# An antibody against ThiS

A phenylalanine on a strand is the landmark of this site on ThiS, a thiamine biosynthesis protein from Euryarchaeota. The binder is an antibody Fv. All structures and effects on binding here come from computation, not experiment.

Target sequence: MIKVRLLRENKEKFIEYSRGLKIEDILESLGYSSETAVVKRNGKISIEDEYIEDNDELLIIPVISGG

Starting antibody: VH: QVQLPESGPRLVKPSETLSLTCSVSGEKLRKKLGLNTWIRQHPGKGLEWIGNINASGYPYYSPSLKTRLTISIDTSKNQFYLRLNSATAADTAVYYCARRTQSPDPDKGYDHRMDVWGQGTTVTVSS VL: DIVMTQSPLSLPVTPGEPASISCRSSQSLVLFSGVSMLDWYLQKPGQSPQLLIYLASNRASGVPDRFSGSGSGTYFTLKISRVEAEDVGVYYCMQRLQTLKTFGQGTKVEIK

Structure prediction before any mutation:
């Protein structure tokens, strides 16, 4: 399982791990993109083409935009 | 609406390869979080998970079948496949394909995919 | 492998009365967050299995509120508050903590 924290929603979600998943895949599933959110993977800033490992913890930080 | 009809020969001779196709409609298999699953049920018995495959083509197999089992996917045809080599009478079962996807619903505490199953196809391994 | 053990295996019921099915796992199904990775399925006669309960206690869409799930760790219960004729079939628990999914043996619920 991958634990995903949504900072704006203040919620946690659990996504089943499978080999070959990338940060961008998680973002897409949540309605985000690398242009609309920054991701910390296990406490470190990550990029969208970084691979995810089982039991990873992700923090999704939306990019603040003028409304 | 997502549908997963199973198709393939319903009678397989011993030692031959059991081959099935799951044809998916209403959702694209290229979506990376989808897990495309095969499950079987022997006559009068419970459910047995066989294995899955993701959109990138990485399969995972039940250890009991791993040496005979191949699961593959063709995202351009929106299909995934089961091949079980060296069939025996013990492989006689109803075979289901199933797809597990993640829900993007922000109001659920723990997101879970709609678990969608095909109608099942009976495969008999007999002379 | 995580072994899932259901009890009872056969459950004759009278319509309108409650029913209870238990499921035990050979190891804890809890994730770090305290969520138990256990689902319940119903297979009605002649049909494919359908999801009833996910993550131990959440009803799937369209499932009547007479169905409820409870438990955590290694012991889980599915309850039907008032059994109806349409509830007959075989009930399965399934663990999804591991990539290898395993089911209980099934509990056949039938009208007495």
């Amino acid at each position: 399982m991958i634990k995903v924290r949504l900072l704006r929603e203040n919620k946690e979600k659990f996504i089943e791990y499978s080999r070959g998943l990338k940060i961008e895949d998680i973002l897409e599933s949540l309605g985000y993109s690398s242009e609309t959110a920054v991701v910390k993977r296990n406490g470190k800033i990550s990029i969208e083409d970084e691979y995810i490992e089982d039991n990873d913890e992700l923090l999704i930080i939306p990019v603040i935009s003028g409304g | 609406q997502v549908q997963l009809p199973e198709s393939g020969p319903r009678l397989v001779k011993p030692s031959e390869t059991l081959s099935l196709t799951c044809s998916v409609s209403g959702e694209k298999l290229r979506k990376k979080l989808g897990l495309n699953t095969w499950i079987r049920q022997h006559p009068g018995k419970g459910l047995e998970w066989i294995g899955n495959i993701n959109a990138s083509g990485y399969p995972y197999y039940s250890p009991s079948l791993k040496t005979r089992l191949t699961i593959s996917i063709d995202t351009s045809k929106n299909q995934f496949y089961l091949r079980l080599n060296s069939a025996t009478a013990a492989d006689t079962a109803v075979y289901y394909c199933a797809r597990r996807t993640q829900s993007p619903d922000p109001d659920k505490g723990y997101d879970h995919r709609m678990d969608v199953w095909g109608q099942g196809t009976t495969v008999t391994v007999s002379s | 492998d995580i072994v899932m053990t259901q009890s009872p295996l056969s459950l004759p019921v009278t319509p309108g009365e409650p029913a209870s099915i238990s499921c035990r796992s050979s190891q804890s199904l809890v994730l770090f967050s305290g969520v138990s990775m256990l689902d319940w399925y119903l297979q009605k006669p002649g049909q494919s299995p359908q999801l009833l309960i996910y993550l131990a206690s959440n009803r799937a869409s369209g499932v009547p509120d007479r169905f409820s799930g409870s438990g955590s760790g290694t012991y889980f219960t599915l309850k039907i508050s008032r059994v109806e004729a349409e509830d007959v079939g075989v009930y399965y628990c399934m663990q999804r903590l591991q990539t290898l999914k395993t089911f209980g043996q099934g509990t056949k619920v039938e009208i007495k």

Numbering runs sequentially along each chain, rather than by an antibody scheme. Residues without a heavy-chain or light-chain label belong to the target. Each variant is built on, and compared with, the current lead, which begins as the starting antibody.

## CDR-H3 and the F14 strand

Q: Heavy-chain K108 grazes K13, and heavy-chain D111 grazes F14. What happens to binding with K to D at position 108 and D to N at position 111?

A: Predicted binding improves, making this the current lead. Heavy-chain D108 forms a backbone hydrogen bond with K13. Heavy-chain N111 pairs backbone to backbone with F14 and rests on I15, while heavy-chain H112 gains I15 and E16. Removing a positive charge near K13 may help the loop settle, though neither substitution is tested alone.

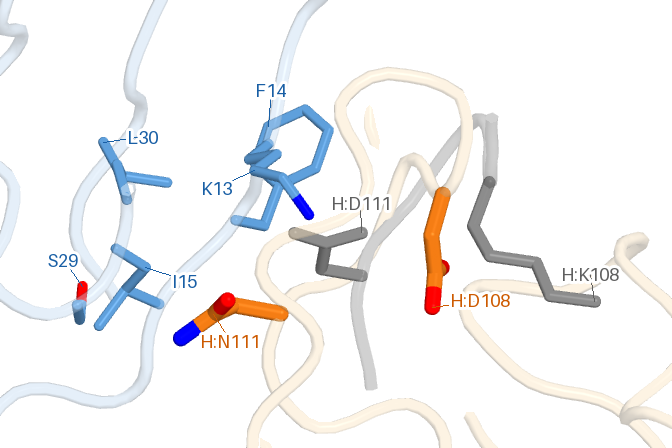
Heavy-chain K to D at position 108 and D to N at position 111 near K13, F14 and I15, with old side chains gray, new ones orange and target residues blue. Throughout, dashed lines are the polar contacts of just the one model drawn; the text goes by what most predictions agree on, which may be fewer bonds.

## The target's loop and helix

Q: Heavy-chain Y58 lies against R19 and G20, and light-chain L55 against F14. Any benefit from Y to R at position 58 with L to V at position 55?

A: None; it is a large predicted liability, with no reliable pose. Arginine may repel R19, and valine may fall short of F14.

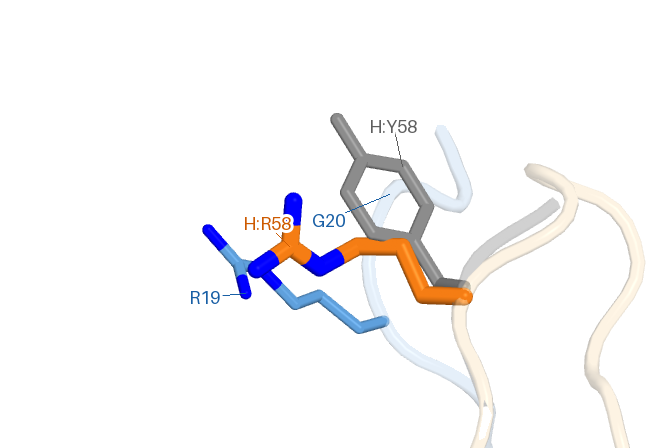
Heavy-chain Y to R at position 58, overlaid on the earlier pose beside R19 and G20.

Q: Heavy-chain L33 nestles among I15, L21, I26 and S29. Light-chain F32 spans M1, I2, K3, F14, N55 and E57. What is the net effect of L to I at position 33 with F to L at position 32?

A: A large predicted loss, leaving the pose uncertain. Both sites stay hydrophobic, so shape probably matters: isoleucine branches nearer the backbone, and leucine lacks a broad ring.

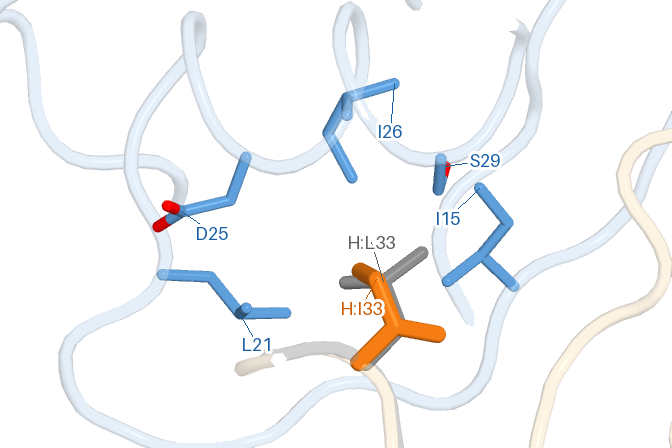
Heavy-chain L to I at position 33 near I15, L21, I26 and S29.

Q: What if that same heavy-chain leucine goes from L to F at position 33, while the light-chain contact with F14 goes from L to V at position 55?

A: Predicted binding gets much weaker, and no convincing pose emerges. The ring may crowd the pocket, but the valine, shared with an earlier setback, could be responsible.

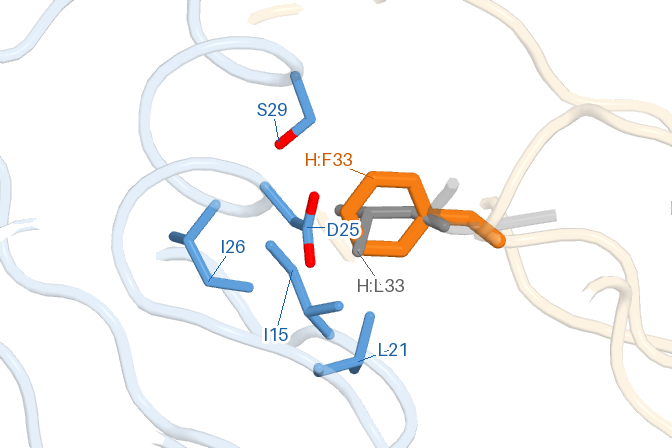
Heavy-chain L to F at position 33 near I15, L21, I26 and S29.

Q: Heavy-chain N54 hydrogen-bonds to S18 and the R19 backbone, and heavy-chain N111 meets F14 and I15. Any benefit from N to D at both positions 54 and 111?

A: No, the predicted cost is large and the pose unresolved. Aspartate loses asparagine's side-chain hydrogen-bond donor and adds charge. The starting antibody docks with heavy-chain D111, casting some suspicion on position 54.

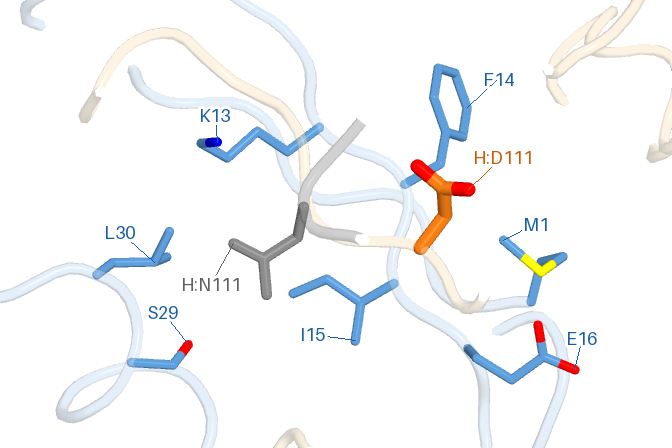
Heavy-chain N to D at position 111, overlaid on the earlier pose near F14, I15 and E16.

## The N-terminal patch and neighboring contacts

Q: Heavy-chain P106 touches E9, and light-chain L31 touches M1 and N55. What is the net effect of P to A at position 106 with L to I at position 31?

A: A steep predicted loss, without a dependable pose. Alanine may loosen CDR-H3, or isoleucine may fit poorly beside M1.

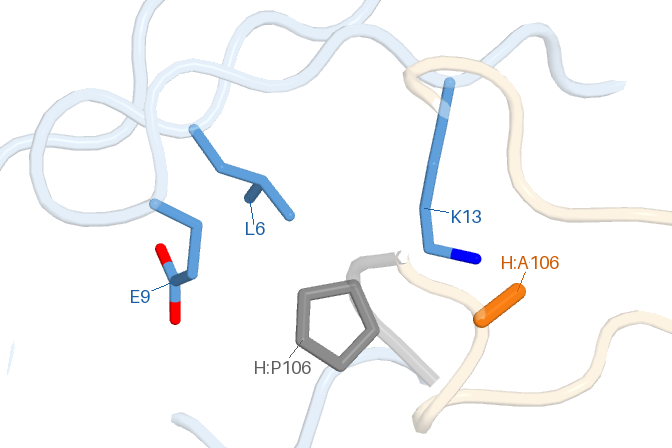
Heavy-chain P to A at position 106, overlaid on the earlier pose near L6, E9 and K13.

Q: Heavy-chain Y110 covers M1 and F14, and light-chain F32 spans the patch around them. What happens with Y to F at position 110 and F to Y at position 32?

A: Binding is predicted to weaken sharply, with no trustworthy pose. One ring loses a hydroxyl and the other gains one. Burying the new hydroxyl could be costly, but the contacts do not settle the cause.

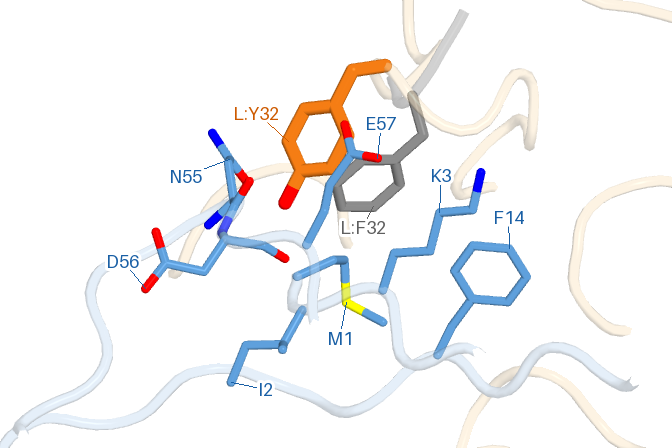
Light-chain F to Y at position 32, overlaid on the earlier pose near M1, K3, F14 and E57.

Q: Heavy-chain N54 bonds to S18 and R19, and light-chain K101 forms a salt bridge with E16. Any benefit from N to K at position 54 with K to N at position 101?

A: None; it is a major predicted liability. The antibody docks differently, with heavy-chain K54 pairing with E48 and light-chain N101 finding no stable partner. The new salt bridge apparently cannot replace the original polar contacts.

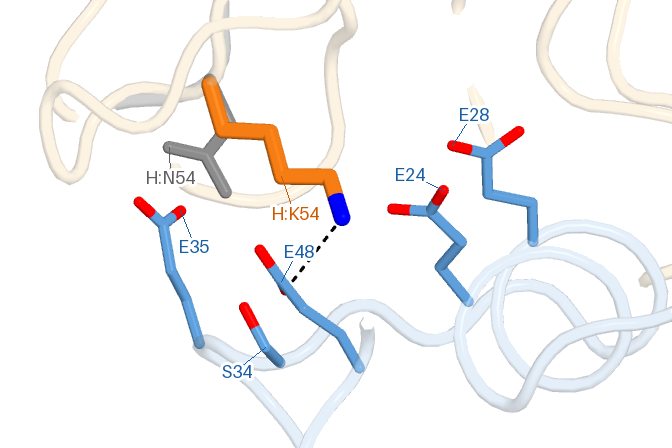
Heavy-chain N to K at position 54, with the old binder overlaid on the new pose near E48.

Q: Heavy-chain D108 has its backbone bond with K13, and light-chain L31 meets M1 and N55. What is the net effect of D to Y at position 108 with L to V at position 31?

A: A large predicted loss, and the docking is unclear. Tyrosine may disturb the loop, while valine has less reach toward M1.

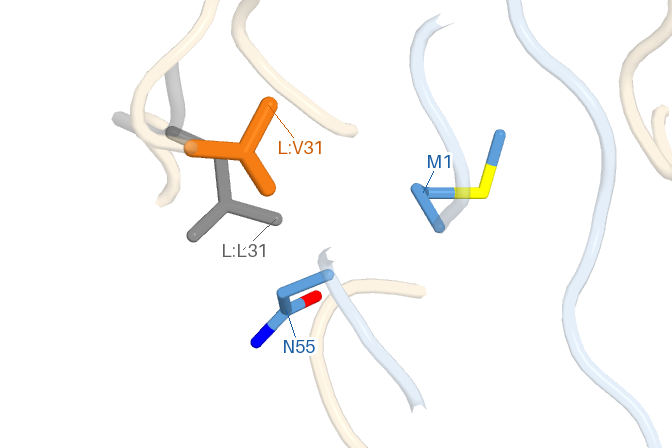
Light-chain L to V at position 31, overlaid on the earlier pose beside M1 and N55.

Q: Heavy-chain S103 also makes a backbone hydrogen bond with K13. What happens with S to L at position 103, plus light-chain L to H at position 31, beside M1 and N55?

A: Predicted binding falls steeply, with no settled pose. Leucine may crowd CDR-H3, and polar histidine may suit M1 poorly.

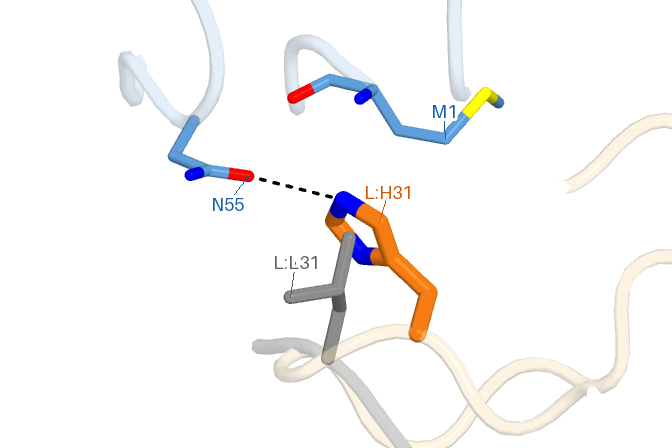
Light-chain L to H at position 31 beside M1 and N55.

Q: Heavy-chain P104 brushes K13 and S29, and light-chain F32 covers the N-terminal patch. Any benefit from P to Y at position 104 with F to D at position 32?

A: No, predicted binding is far worse, and no credible pose appears. Aspartate gives up the ring's packing and brings negative charge near E57. Losing proline may also reshape CDR-H3.

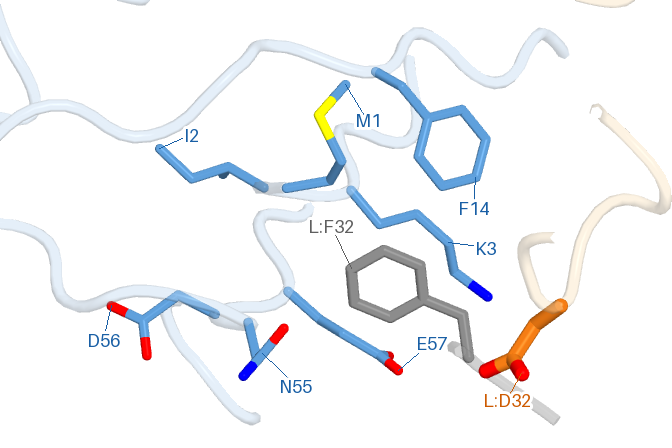
Light-chain F to D at position 32 near M1, F14 and E57.

## Around M1, F14 and E16

Q: Light-chain M37 rests on M1, and light-chain R96 forms a salt bridge with E16. What is the net effect of M to F at position 37 with R to T at position 96?

A: A predicted gain, and this becomes the current lead. Light-chain F37 reaches both M1 and F14, while light-chain T96 only skims M1. Added aromatic packing may outweigh the lost bridge, since E16 has other positive partners, but the substitutions share the credit.

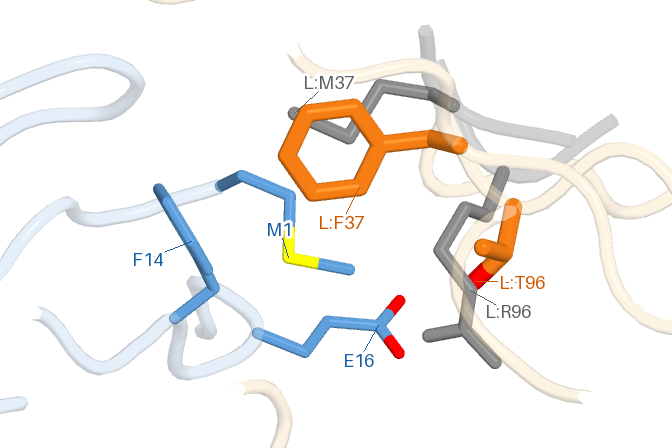
Light-chain M to F at position 37 and R to T at position 96 near M1, F14 and E16.

Q: Heavy-chain R100 forms a salt bridge with E16, and heavy-chain Q102 hydrogen-bonds to S29. What happens with R to D at position 100 and Q to D at position 102?

A: Predicted binding weakens greatly, leaving no reliable pose. One aspartate probably repels E16, and the other may be too short for S29.

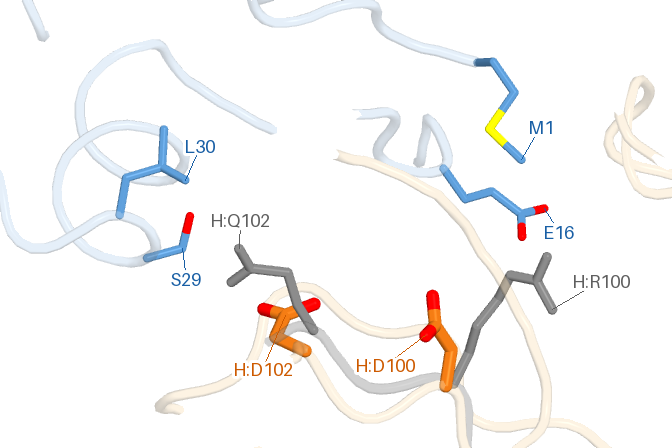
Heavy-chain R to D at position 100 and Q to D at position 102, overlaid on the earlier pose near E16 and S29.

Q: Heavy-chain H112 sits against I15 and E16, while light-chain A60 has no lasting contact. Any benefit from H to T at position 112 with A to F at position 60?

A: None; it is a predicted liability. Heavy-chain T112 trades I15 for M1, and light-chain F60 remains without a partner. Heavy-chain R100, D108 and Y110 lose packing on E16, the bond to K13 and packing on M1, respectively, suggesting that CDR-H3 shifts.

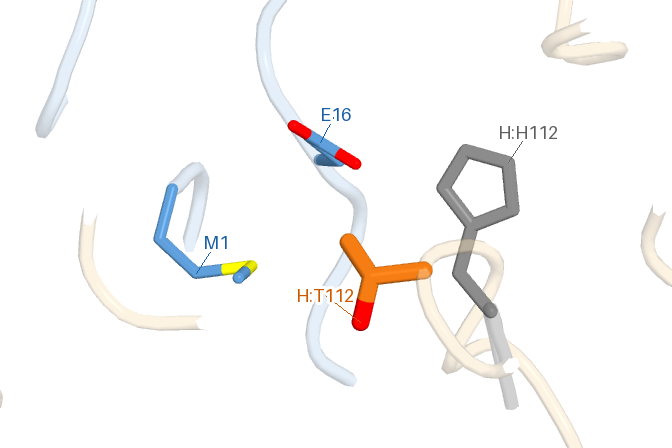
Heavy-chain H to T at position 112, with the old binder overlaid on the new pose near M1 and E16.

Q: Heavy-chain Y58 lies on R19 and G20, and light-chain F37 on M1 and F14. What is the net effect of Y to F at position 58 with F to W at position 37?

A: A predicted loss. Both rings keep their partners, but light-chain L55 leaves F14, perhaps displaced by the larger tryptophan.

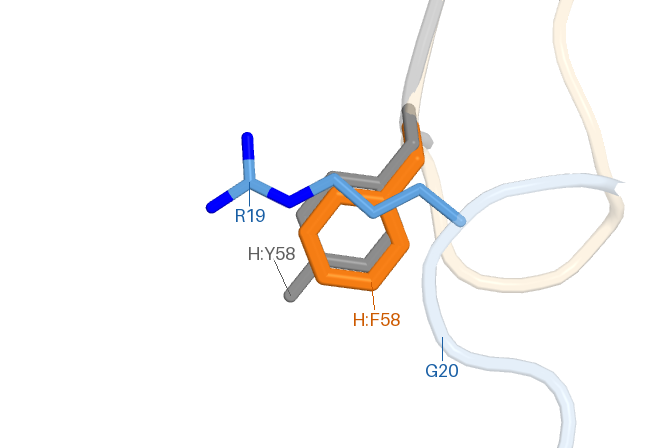
Heavy-chain Y to F at position 58 beside R19 and G20.

Q: Heavy-chain L35 touches E16, and light-chain F32 spans the N-terminal patch. What happens with L to Y at position 35 and F to K at position 32?

A: Predicted binding gets much weaker. Heavy-chain Y35 adds hydrogen bonds to S18 and the E16 backbone, but light-chain K32 holds nothing steadily. Light-chain L31 and S33 move onto F14 as heavy-chain Y110 and light-chain L55 leave it. The new bonds seem unable to offset the missing ring.

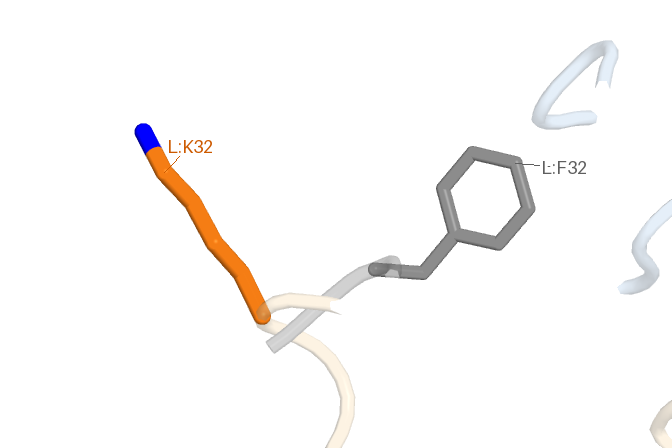
Light-chain F to K at position 32, with the old binder overlaid on the new pose and no target residue close enough to draw.

Q: Heavy-chain R100 pairs with E16, and heavy-chain P106 now brushes K11 and K13. Any benefit from R to H at position 100 with P to Q at position 106?

A: No predicted benefit and no real harm, so the current lead stays. Neither new residue makes a lasting contact, and heavy-chain H112 takes over from heavy-chain Y110 on M1. This salt bridge therefore looks dispensable.

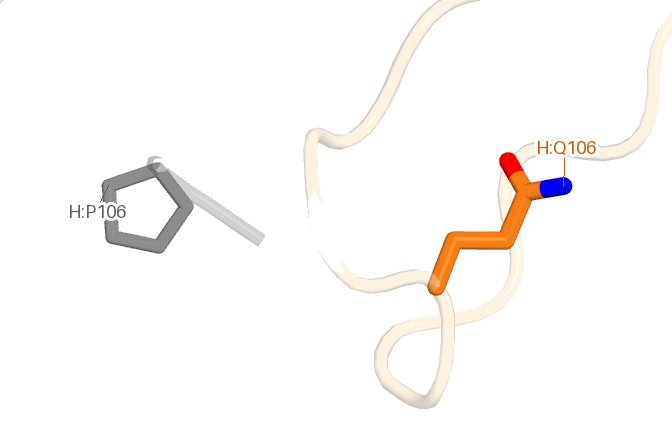
Heavy-chain P to Q at position 106, with the old binder overlaid on the new pose and no target residue close enough to draw.

## The whole interface

The best design carries heavy-chain D108 and N111 with light-chain F37 and T96. It is predicted to bind far better than the start, with moderate confidence in the modelled interface.

Final antibody: VH: QVQLPESGPRLVKPSETLSLTCSVSGEKLRKKLGLNTWIRQHPGKGLEWIGNINASGYPYYSPSLKTRLTISIDTSKNQFYLRLNSATAADTAVYYCARRTQSPDPDDGYNHRMDVWGQGTTVTVSS VL: DIVMTQSPLSLPVTPGEPASISCRSSQSLVLFSGVSFLDWYLQKPGQSPQLLIYLASNRASGVPDRFSGSGSGTYFTLKISRVEAEDVGVYYCMQTLQTLKTFGQGTKVEIK

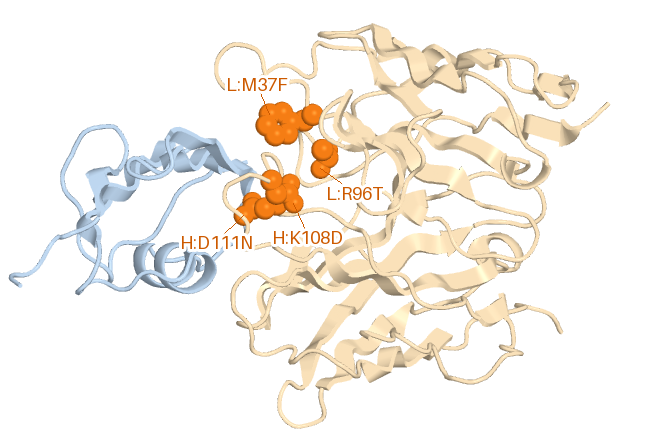
The final complex, with the target pale blue, the binder pale orange and side chains that differ from the start as orange spheres.

Q: What does this target want from a binder?

A: Because substitutions come in pairs, preferences at single positions remain inferences. The predictions favor hydrophobic cover over M1 and F14: phenylalanine at light-chain 32 and 37, tyrosine at heavy-chain 110 and leucine at light-chain 55. They also favor keeping leucine at light-chain 31, beside N55, and at heavy-chain 33, among I15, L21 and I26.

On the polar side, they favor heavy-chain N54 at S18, Y58 over R19, Q102 at S29, and D108, N111 and H112 along the K13 to E16 stretch. E16 suits a positive partner such as light-chain K101, though not every salt bridge is needed. The predictions argue against negative charge facing E16, replacing light-chain F32, enlarging light-chain F37, and assuming that a similar side chain will fit as well.